The target is a bacterial acyltransferase.

Target sequence: MDIGWDVQISWKAHLDKSINPKGIHIGDGTHIVNGAMILAHDACRRLKTNTYIGKDCLIGARSIILPGVTIGDSSIVAAGAVVSKDVPPNSLVAGNPARIVKTGIILKKAKIIKAGERVS

Starting minibinder: QEYNALEVMEASDGKFYMLAQPDTDDEDDERYVIFEFLDDGSGVRELSYDEARAVMQDVAENTTTEGSREAAQAFLNQ

Predicted structure:
């Protein structure tokens, strides 16, 4: 697996370690939450692919990133989302199948939120 | 103040909310906070405790997404 710096991966996350670990790519500062599944093979077609998750992303609890998907930098996959298509940078996606809900999101290392200080 | 983003959920009002914790060296600060994603895309605002509790109760009761339910319950149980 190709894992960047300051990546947080829950021990309950599933990363396709046994079938195609070389197909998993995760950028710096990304957080993979409990129960998230990052797939890099299509079991029905027995195909191995490359799945890319960018820098400073949040991959929500129990979400599923399907094989061959690219998640752009600073993007958020909401809890339970099923991502079947590429996600542009700076985007929030949600639902099954996932759709783009917001754009212009700015995250840094998933631990630091700089999108607006406290807004009163 | 910086926050660690922990989860993002859709509520029944169609809006999106973030569960977060302050990113601080103070180990005494373990409180969850809820941010609302603003409809105009300008960013987020922190909800008051009463607002956050109401939204999280709605998520816990109405969501079809287990990840969202778990995050909402974490807030409610603090």
């Amino acid at each position: 697996m190709d894992i960047g710096w300051d990546v947080q991966i829950s021990w309950k996350a599933h990363l396709d370690k046994s079938i195609n670990p070389k197909g998993i790519h995760i950028g710096d500062g990304t957080h993979i939450v409990n129960g998230a599944m990052i797939l890099a093979h299509d079991a029905c077609r027995r195909l191995k692919t490359n799945t890319y998750i960018g820098k400073d992303c949040l991959i929500g609890a129990r979400s599923i990133i399907l094989p061959g998907v690219t998640i752009g930098d600073s993007s958020i996959v909401a809890a339970g989302a099923v991502v079947s298509k590429d996600v542009p940078p700076n985007s929030l996606v949600a639902g099954n199948p996932a759709r783009i809900v917001k754009t212009g999101i700015i995250l840094k290392k998933a631990k630091i939120i700089k999108a607006g200080e406290r807004v009163s | 103040q910086e926050y660690n983003a922990l989860e993002v959920m859709e509520a029944s009002d169609g809006k999106f909310y973030m569960l977060a914790q302050p990113d601080t060296d103070d180990e005494d600060d373990e409180r969850y906070v809820i941010f609302e994603f603003l409809d105009d895309g300008s960013g987020v605002r922190e909800l008051s405790y009463d607002e956050a509790r109401a939204v999280m109760q709605d998520v816990a009761e109405n969501t079809t997404t287990e990840g969202s339910r778990e995050a909402a319950q974490a807030f409610l149980n603090q």

All structures and binding changes here are computed predictions, not experimental observations.

## Design 1: E7D

Think of E7D as a predicted upgrade to binding. On the binder's first strand, E7 lies against target G60, A61 and A79 and hydrogen bonds to the backbone of both alanines. D7 keeps just the G60 contact and the A61 bond, and binder T65 also loses touch with target A79. The shorter acid may simply fit this loop region with less strain. This becomes the working design.

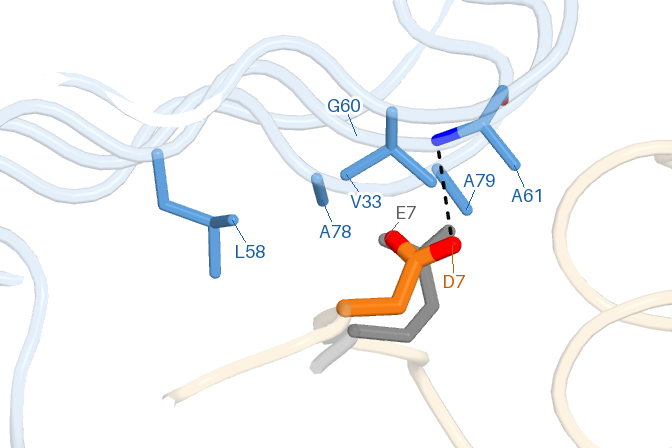
E7D, with the old side chain gray, the new one orange, and target residues including G60, A61 and A79 blue. In every panel, a dashed line is a polar contact in that particular model; a bond that most other predictions lack is treated as absent in the text.

## Design 2: V8L

For V8L, the predicted effect on binding is strongly unfavorable. Either first-strand residue nestles against target I76, A78 and L92 and pairs its backbone with A79, and binder M18 even gains contact with target L58. The contacts don't explain the drop, though leucine may crowd a site sized for valine. V8 stays.

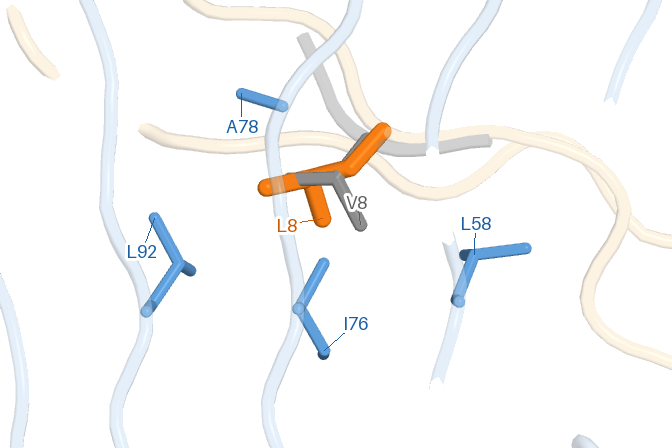
V8L beside target L58, I76, A78 and L92.

## Design 3: A5Y + D7S

Introducing A5Y + D7S into the first strand lowers predicted affinity. Y5 rests against target A110 and K111 but lacks alanine's backbone hydrogen bonds to target H31 and A110. S7 still bonds to target A61 but leaves G60, and binder D23 loses its salt bridge to target K111. The new packing probably can't repay those polar losses, and neither change is kept.

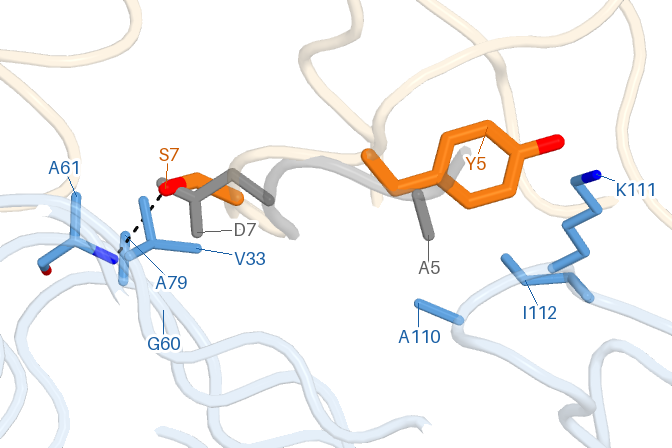
A5Y + D7S near target G60, A61, A110 and K111.

## Design 4: D7F + V8F

With D7F + V8F, modelled affinity is greatly diminished versus the working design. D7 and V8 normally hold the first strand against target A61 and A79, but this variant can't be placed reliably. Adjacent aromatic rings may be too bulky for so close an approach. Both are dropped.

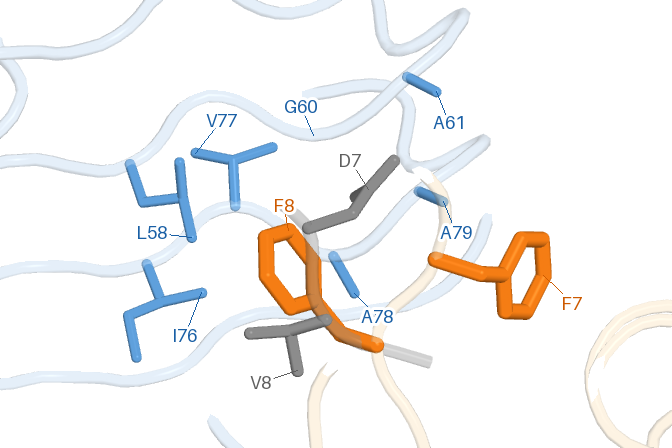
D7F + V8F with target G60, A61, I76 and A79.

## Design 5: L38I

From what the model says, L38I likely has little effect on binding. This loop leucine only grazes target K102, and isoleucine grazes K102 and G116, so the branching probably matters little. The working design keeps L38.

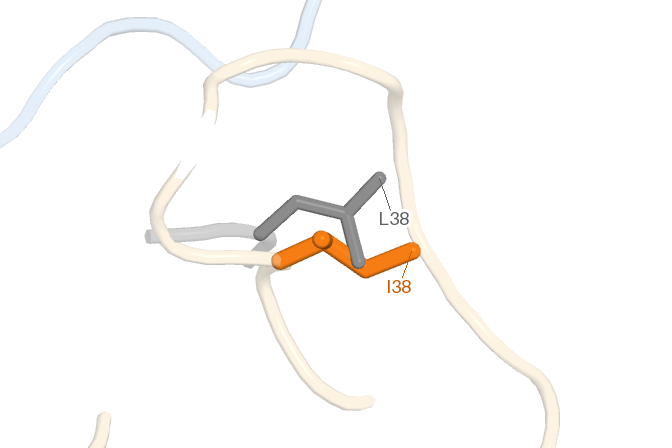
L38I, with no target residue near enough to draw.

## Design 6: L6D + D7I + E70V

Think of L6D + D7I + E70V as a major downgrade to predicted binding. The bound arrangement is uncertain, so any explanation is inference. L6D puts a charge near hydrophobic target V33 and L58, D7I removes the side chain that bonds to target A61, and E70V removes the second helix's salt-bridge partner for target R62. None is carried forward.

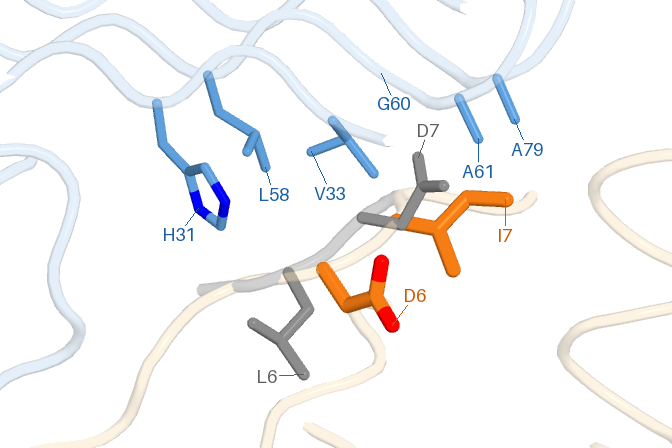
L6D + D7I with target H31, V33, L58 and A61.

## Design 7: E46D

The computed effect of E46D on binding is about neutral. Neither acid makes lasting contact with the target from this spot on the fourth strand, and the charge is unchanged. E46 stays.

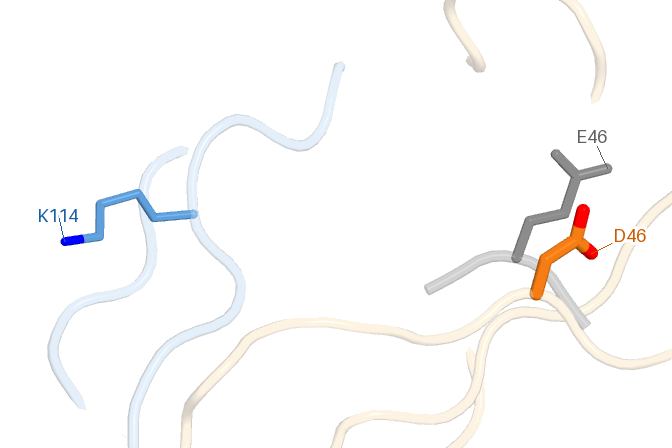
E46D with target K114.

## Design 8: V8I + S68M

Introducing V8I + S68M sharply lowers expected affinity. V8 sits against target I76, A78 and L92, while S68, on the second helix, brushes target A79. The variant gives no trustworthy structure to compare. Either larger side chain could crowd the interface, and both are set aside.

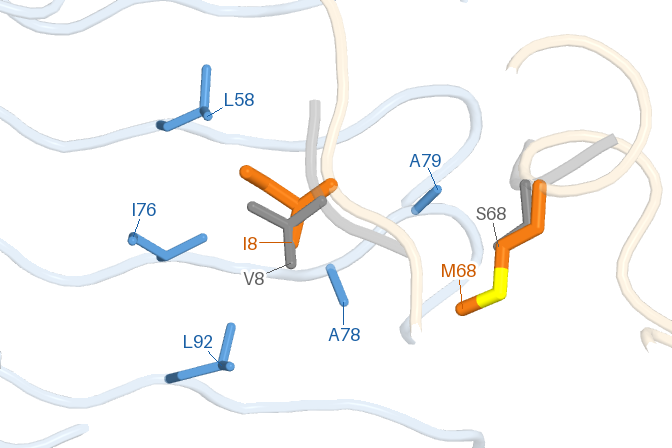
V8I + S68M with target I76, A78, A79 and L92.

## Design 9: Q1Y + D7E

Q1Y + D7E leaves predicted affinity far below that of the working design. Neither residue at the binder's N terminus engages the target steadily. E7 again lies against target A61 and A79, and binder T65 regains A79. Target K102 gains a salt bridge to binder D39 but loses binder F37. The result fits the earlier preference for aspartate, although Q1Y may contribute. Both changes are dropped.

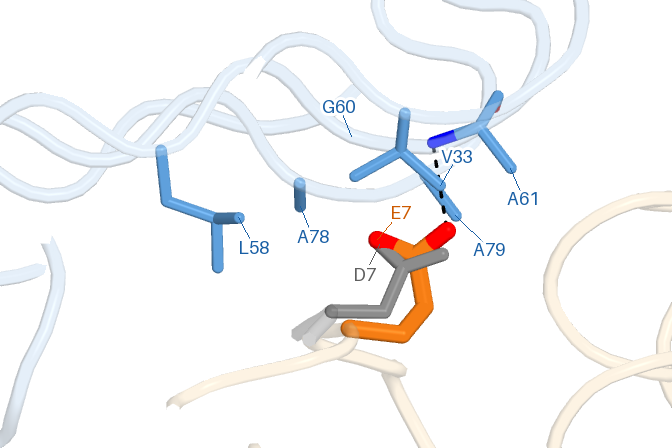
D7E near target G60, A61 and A79.

## Design 10: Y3R + D7P + D39E

According to the model, Y3R + D7P + D39E likely weakens binding severely. Binder Y3 only skims target K111 and I112, and binder D39 skims K102, whereas D7 bonds to target A61. The new contacts can't be determined. Proline could distort the first strand, and R3 could repel target K111, but neither is tested alone. The working design stands.

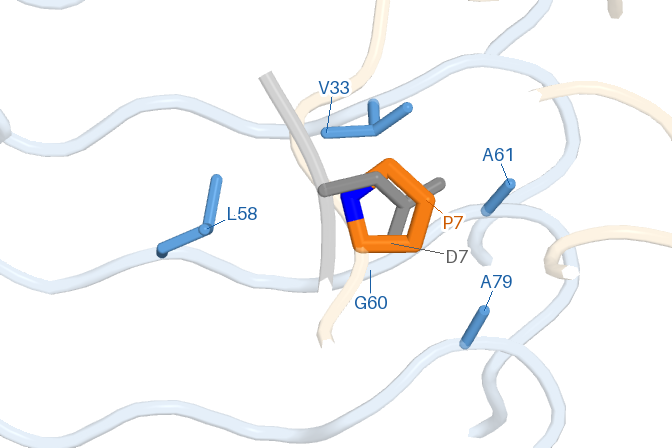
D7P, laid onto the earlier design's pose, with target G60, A61 and A79.

## Design 11: E2R + F37Y + E66R

Think of E2R + F37Y + E66R as a large predicted setback for binding. Near the N terminus, position 2 trades a faint contact with target K111 for one with I112. On the third strand, Y37 keeps phenylalanine's contact with target K102 but loses I76. On the second helix, R66 stays against target R62, now pairing like charges. Repulsion and lost hydrophobic packing are both plausible causes, and nothing is kept.

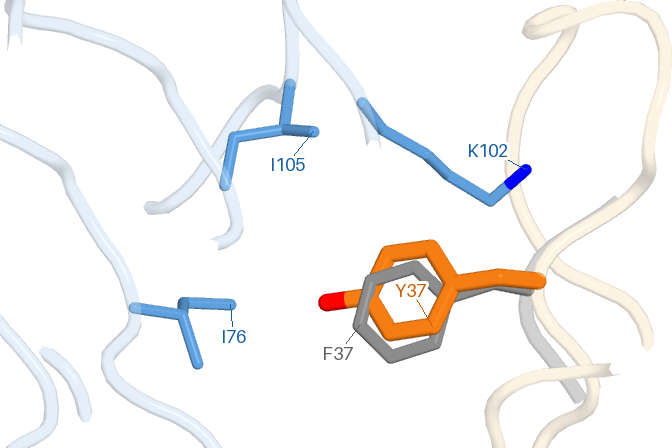
F37Y with target I76, K102 and I105.

## Design 12: T65N + S68A

For T65N + S68A, the predicted effect on binding is favorable. Loop residue T65 leans on target G80, whereas N65 hydrogen bonds to the backbone of target A79. Binder position 68 only brushes A79 either way. The new bond is a plausible reason, though alanine may also steady the second helix. Both join the working design.

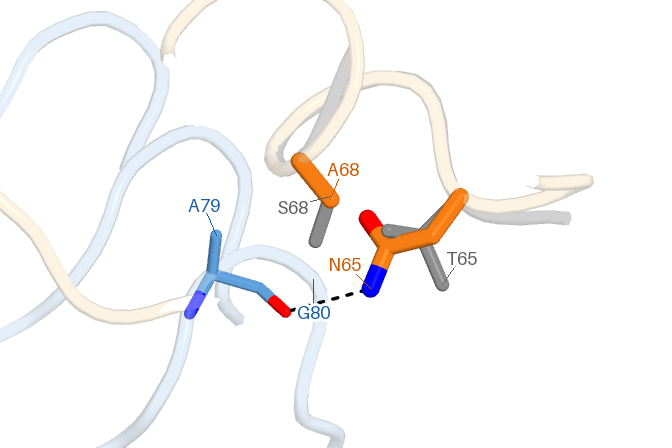
T65N + S68A beside target A79 and G80.

## Design 13: L6T + S42I + G67L

Introducing L6T + S42I + G67L greatly reduces modelled affinity. The original contacts are all light: L6 with target H31, V33 and L58, loop residue S42 with the target's C terminus, and second-helix G67 with target A61, R62, A79 and G80. No dependable placement emerges for the variant. Leucine may not fit where glycine sits, but the other changes could matter too. All are discarded.

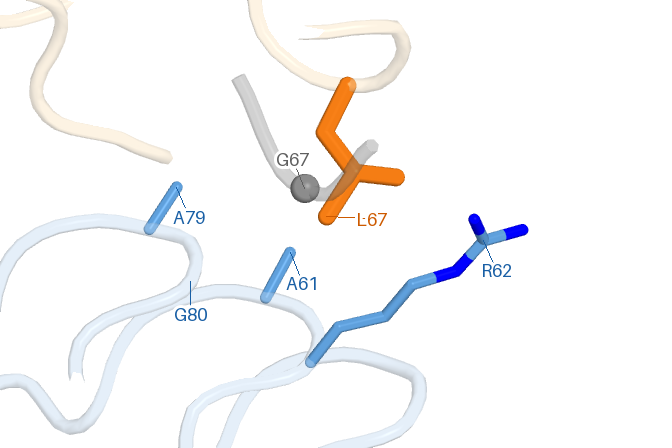
G67L with target A61, R62, A79 and G80.

## Design 14: Q1K + V8W

With Q1K + V8W, computed affinity falls steeply. In the working design, Q1 now pairs its backbone with target K114, and V8 sits against target I76, A78 and L92. Where the variant sits is unclear. Tryptophan is probably too large, in line with every other enlargement of V8, though Q1K isn't tested separately. Neither is adopted.

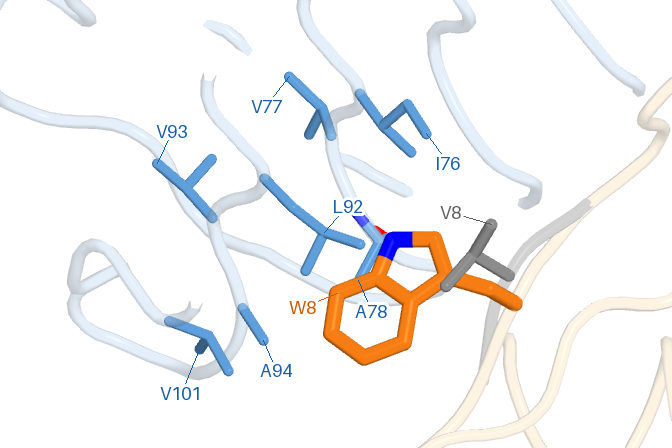
V8W with target I76, A78, L92 and V101.

## Design 15: P22V + D40E + E61D

From what the model says, P22V + D40E + E61D likely enhances binding. These positions lie in the second strand, a loop and the first helix respectively, and none holds the target before or after. Elsewhere, binder F37 gains contact with target L92, and binder S42 settles against target G104 and bonds to its backbone. The benefit may therefore be indirect, through small adjustments of the fold. All three are carried forward.

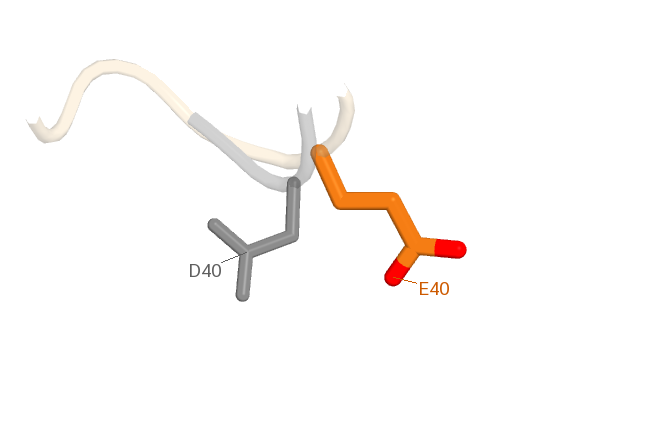
D40E, with no target residue close enough to show.

## Design 16: E10Q + E30R

Think of E10Q + E30R as roughly neutral for predicted binding. Neither first-strand position 10 nor loop position 30 has a stable target contact before or after, which may be why the charge shift is tolerated. The working design keeps both glutamates.

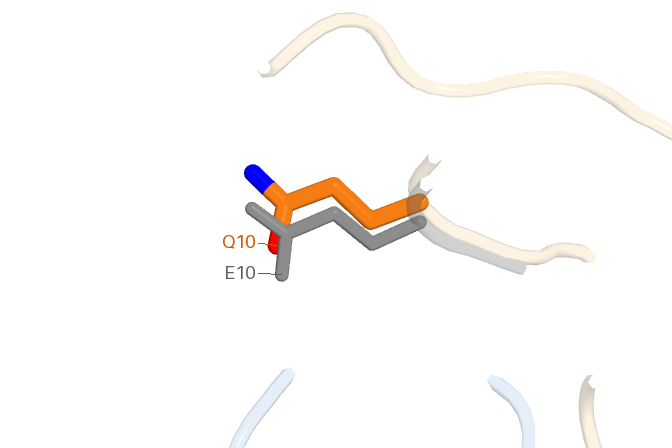
E10Q, with no target residue within drawing range.

## Design 17: L6I + F35K

The modelled effect of L6I + F35K on binding is favorable. I6 touches target H31, V33 and L58 as lightly as leucine does, while K35, on the third strand, gives up phenylalanine's contact with target I112. The binder shifts: its E2 meets target K111, and its N4 rests on target A110 and hydrogen bonds to K111. Binder Y3 and A5 lose backbone bonds to target I112 and H31 respectively, and binder F37 leaves target L92. The new seating may explain the gain, but neither change can be credited alone. Both are kept.

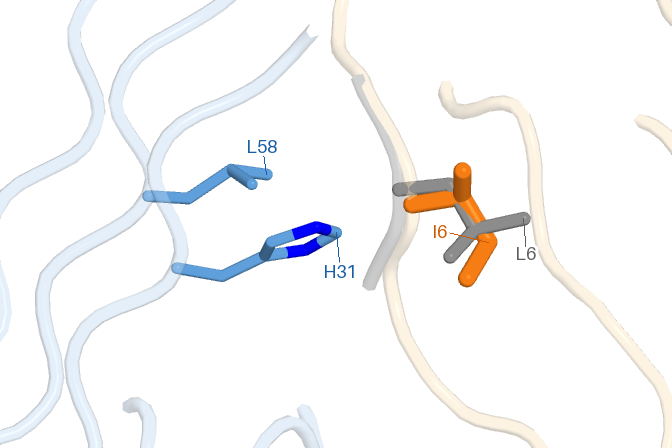
L6I beside target H31 and L58.

## What this target wants

The best design overall carries L6I + E7D + P22V + F35K + D40E + E61D + T65N + S68A. It is predicted to bind far better than the start, with a confidently modelled interface.

Final sequence: QEYNAIDVMEASDGKFYMLAQVDTDDEDDERYVIKEFLDEGSGVRELSYDEARAVMQDVADNTTNEGAREAAQAFLNQ

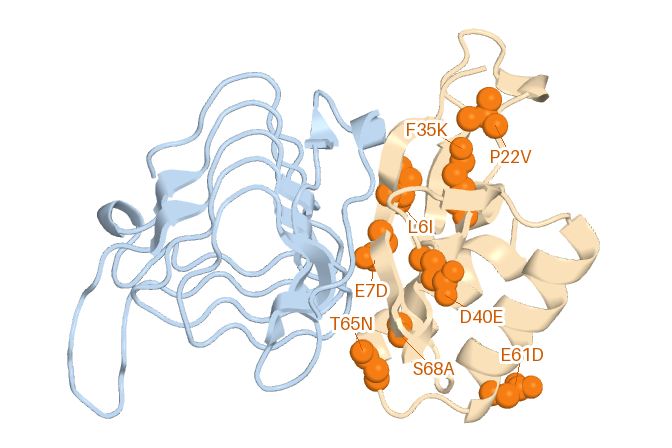
The final complex, with the target pale blue, the binder pale orange and side chains that differ from the start as orange spheres.

The predictions favor a closely fitted first strand with compact side chains. Binder A5 and V8 pair their backbones with target A110 and A79, and D7 bonds to the backbone of target A61. Aspartate over glutamate at position 7 is the only gain traced to a single change. Hydrophobic contact comes from V8 on target I76 and L92, F16 on target L92, A94 and V101, M18 on target I112, and F37 on target K102 and A115, although F16 and M18 are never varied.

Around that core, the predictions favor polar partners: binder N4 and D23 for target K111, N65 for the backbone of target A79, and acidic E66 and E70 beside target R62, with E70 also bonding to target N34. Binder L38 and S42 add backbone bonds to target K102 and A115. The changes tried at binder positions 10, 30, 38 and 46 make little difference.

The clearest thing to avoid is enlarging V8. Replacing D7, adding bulk at binder positions 5, 67 or 68, and putting a positive charge beside target R62 also look unfavorable, though that evidence comes mostly from combined changes.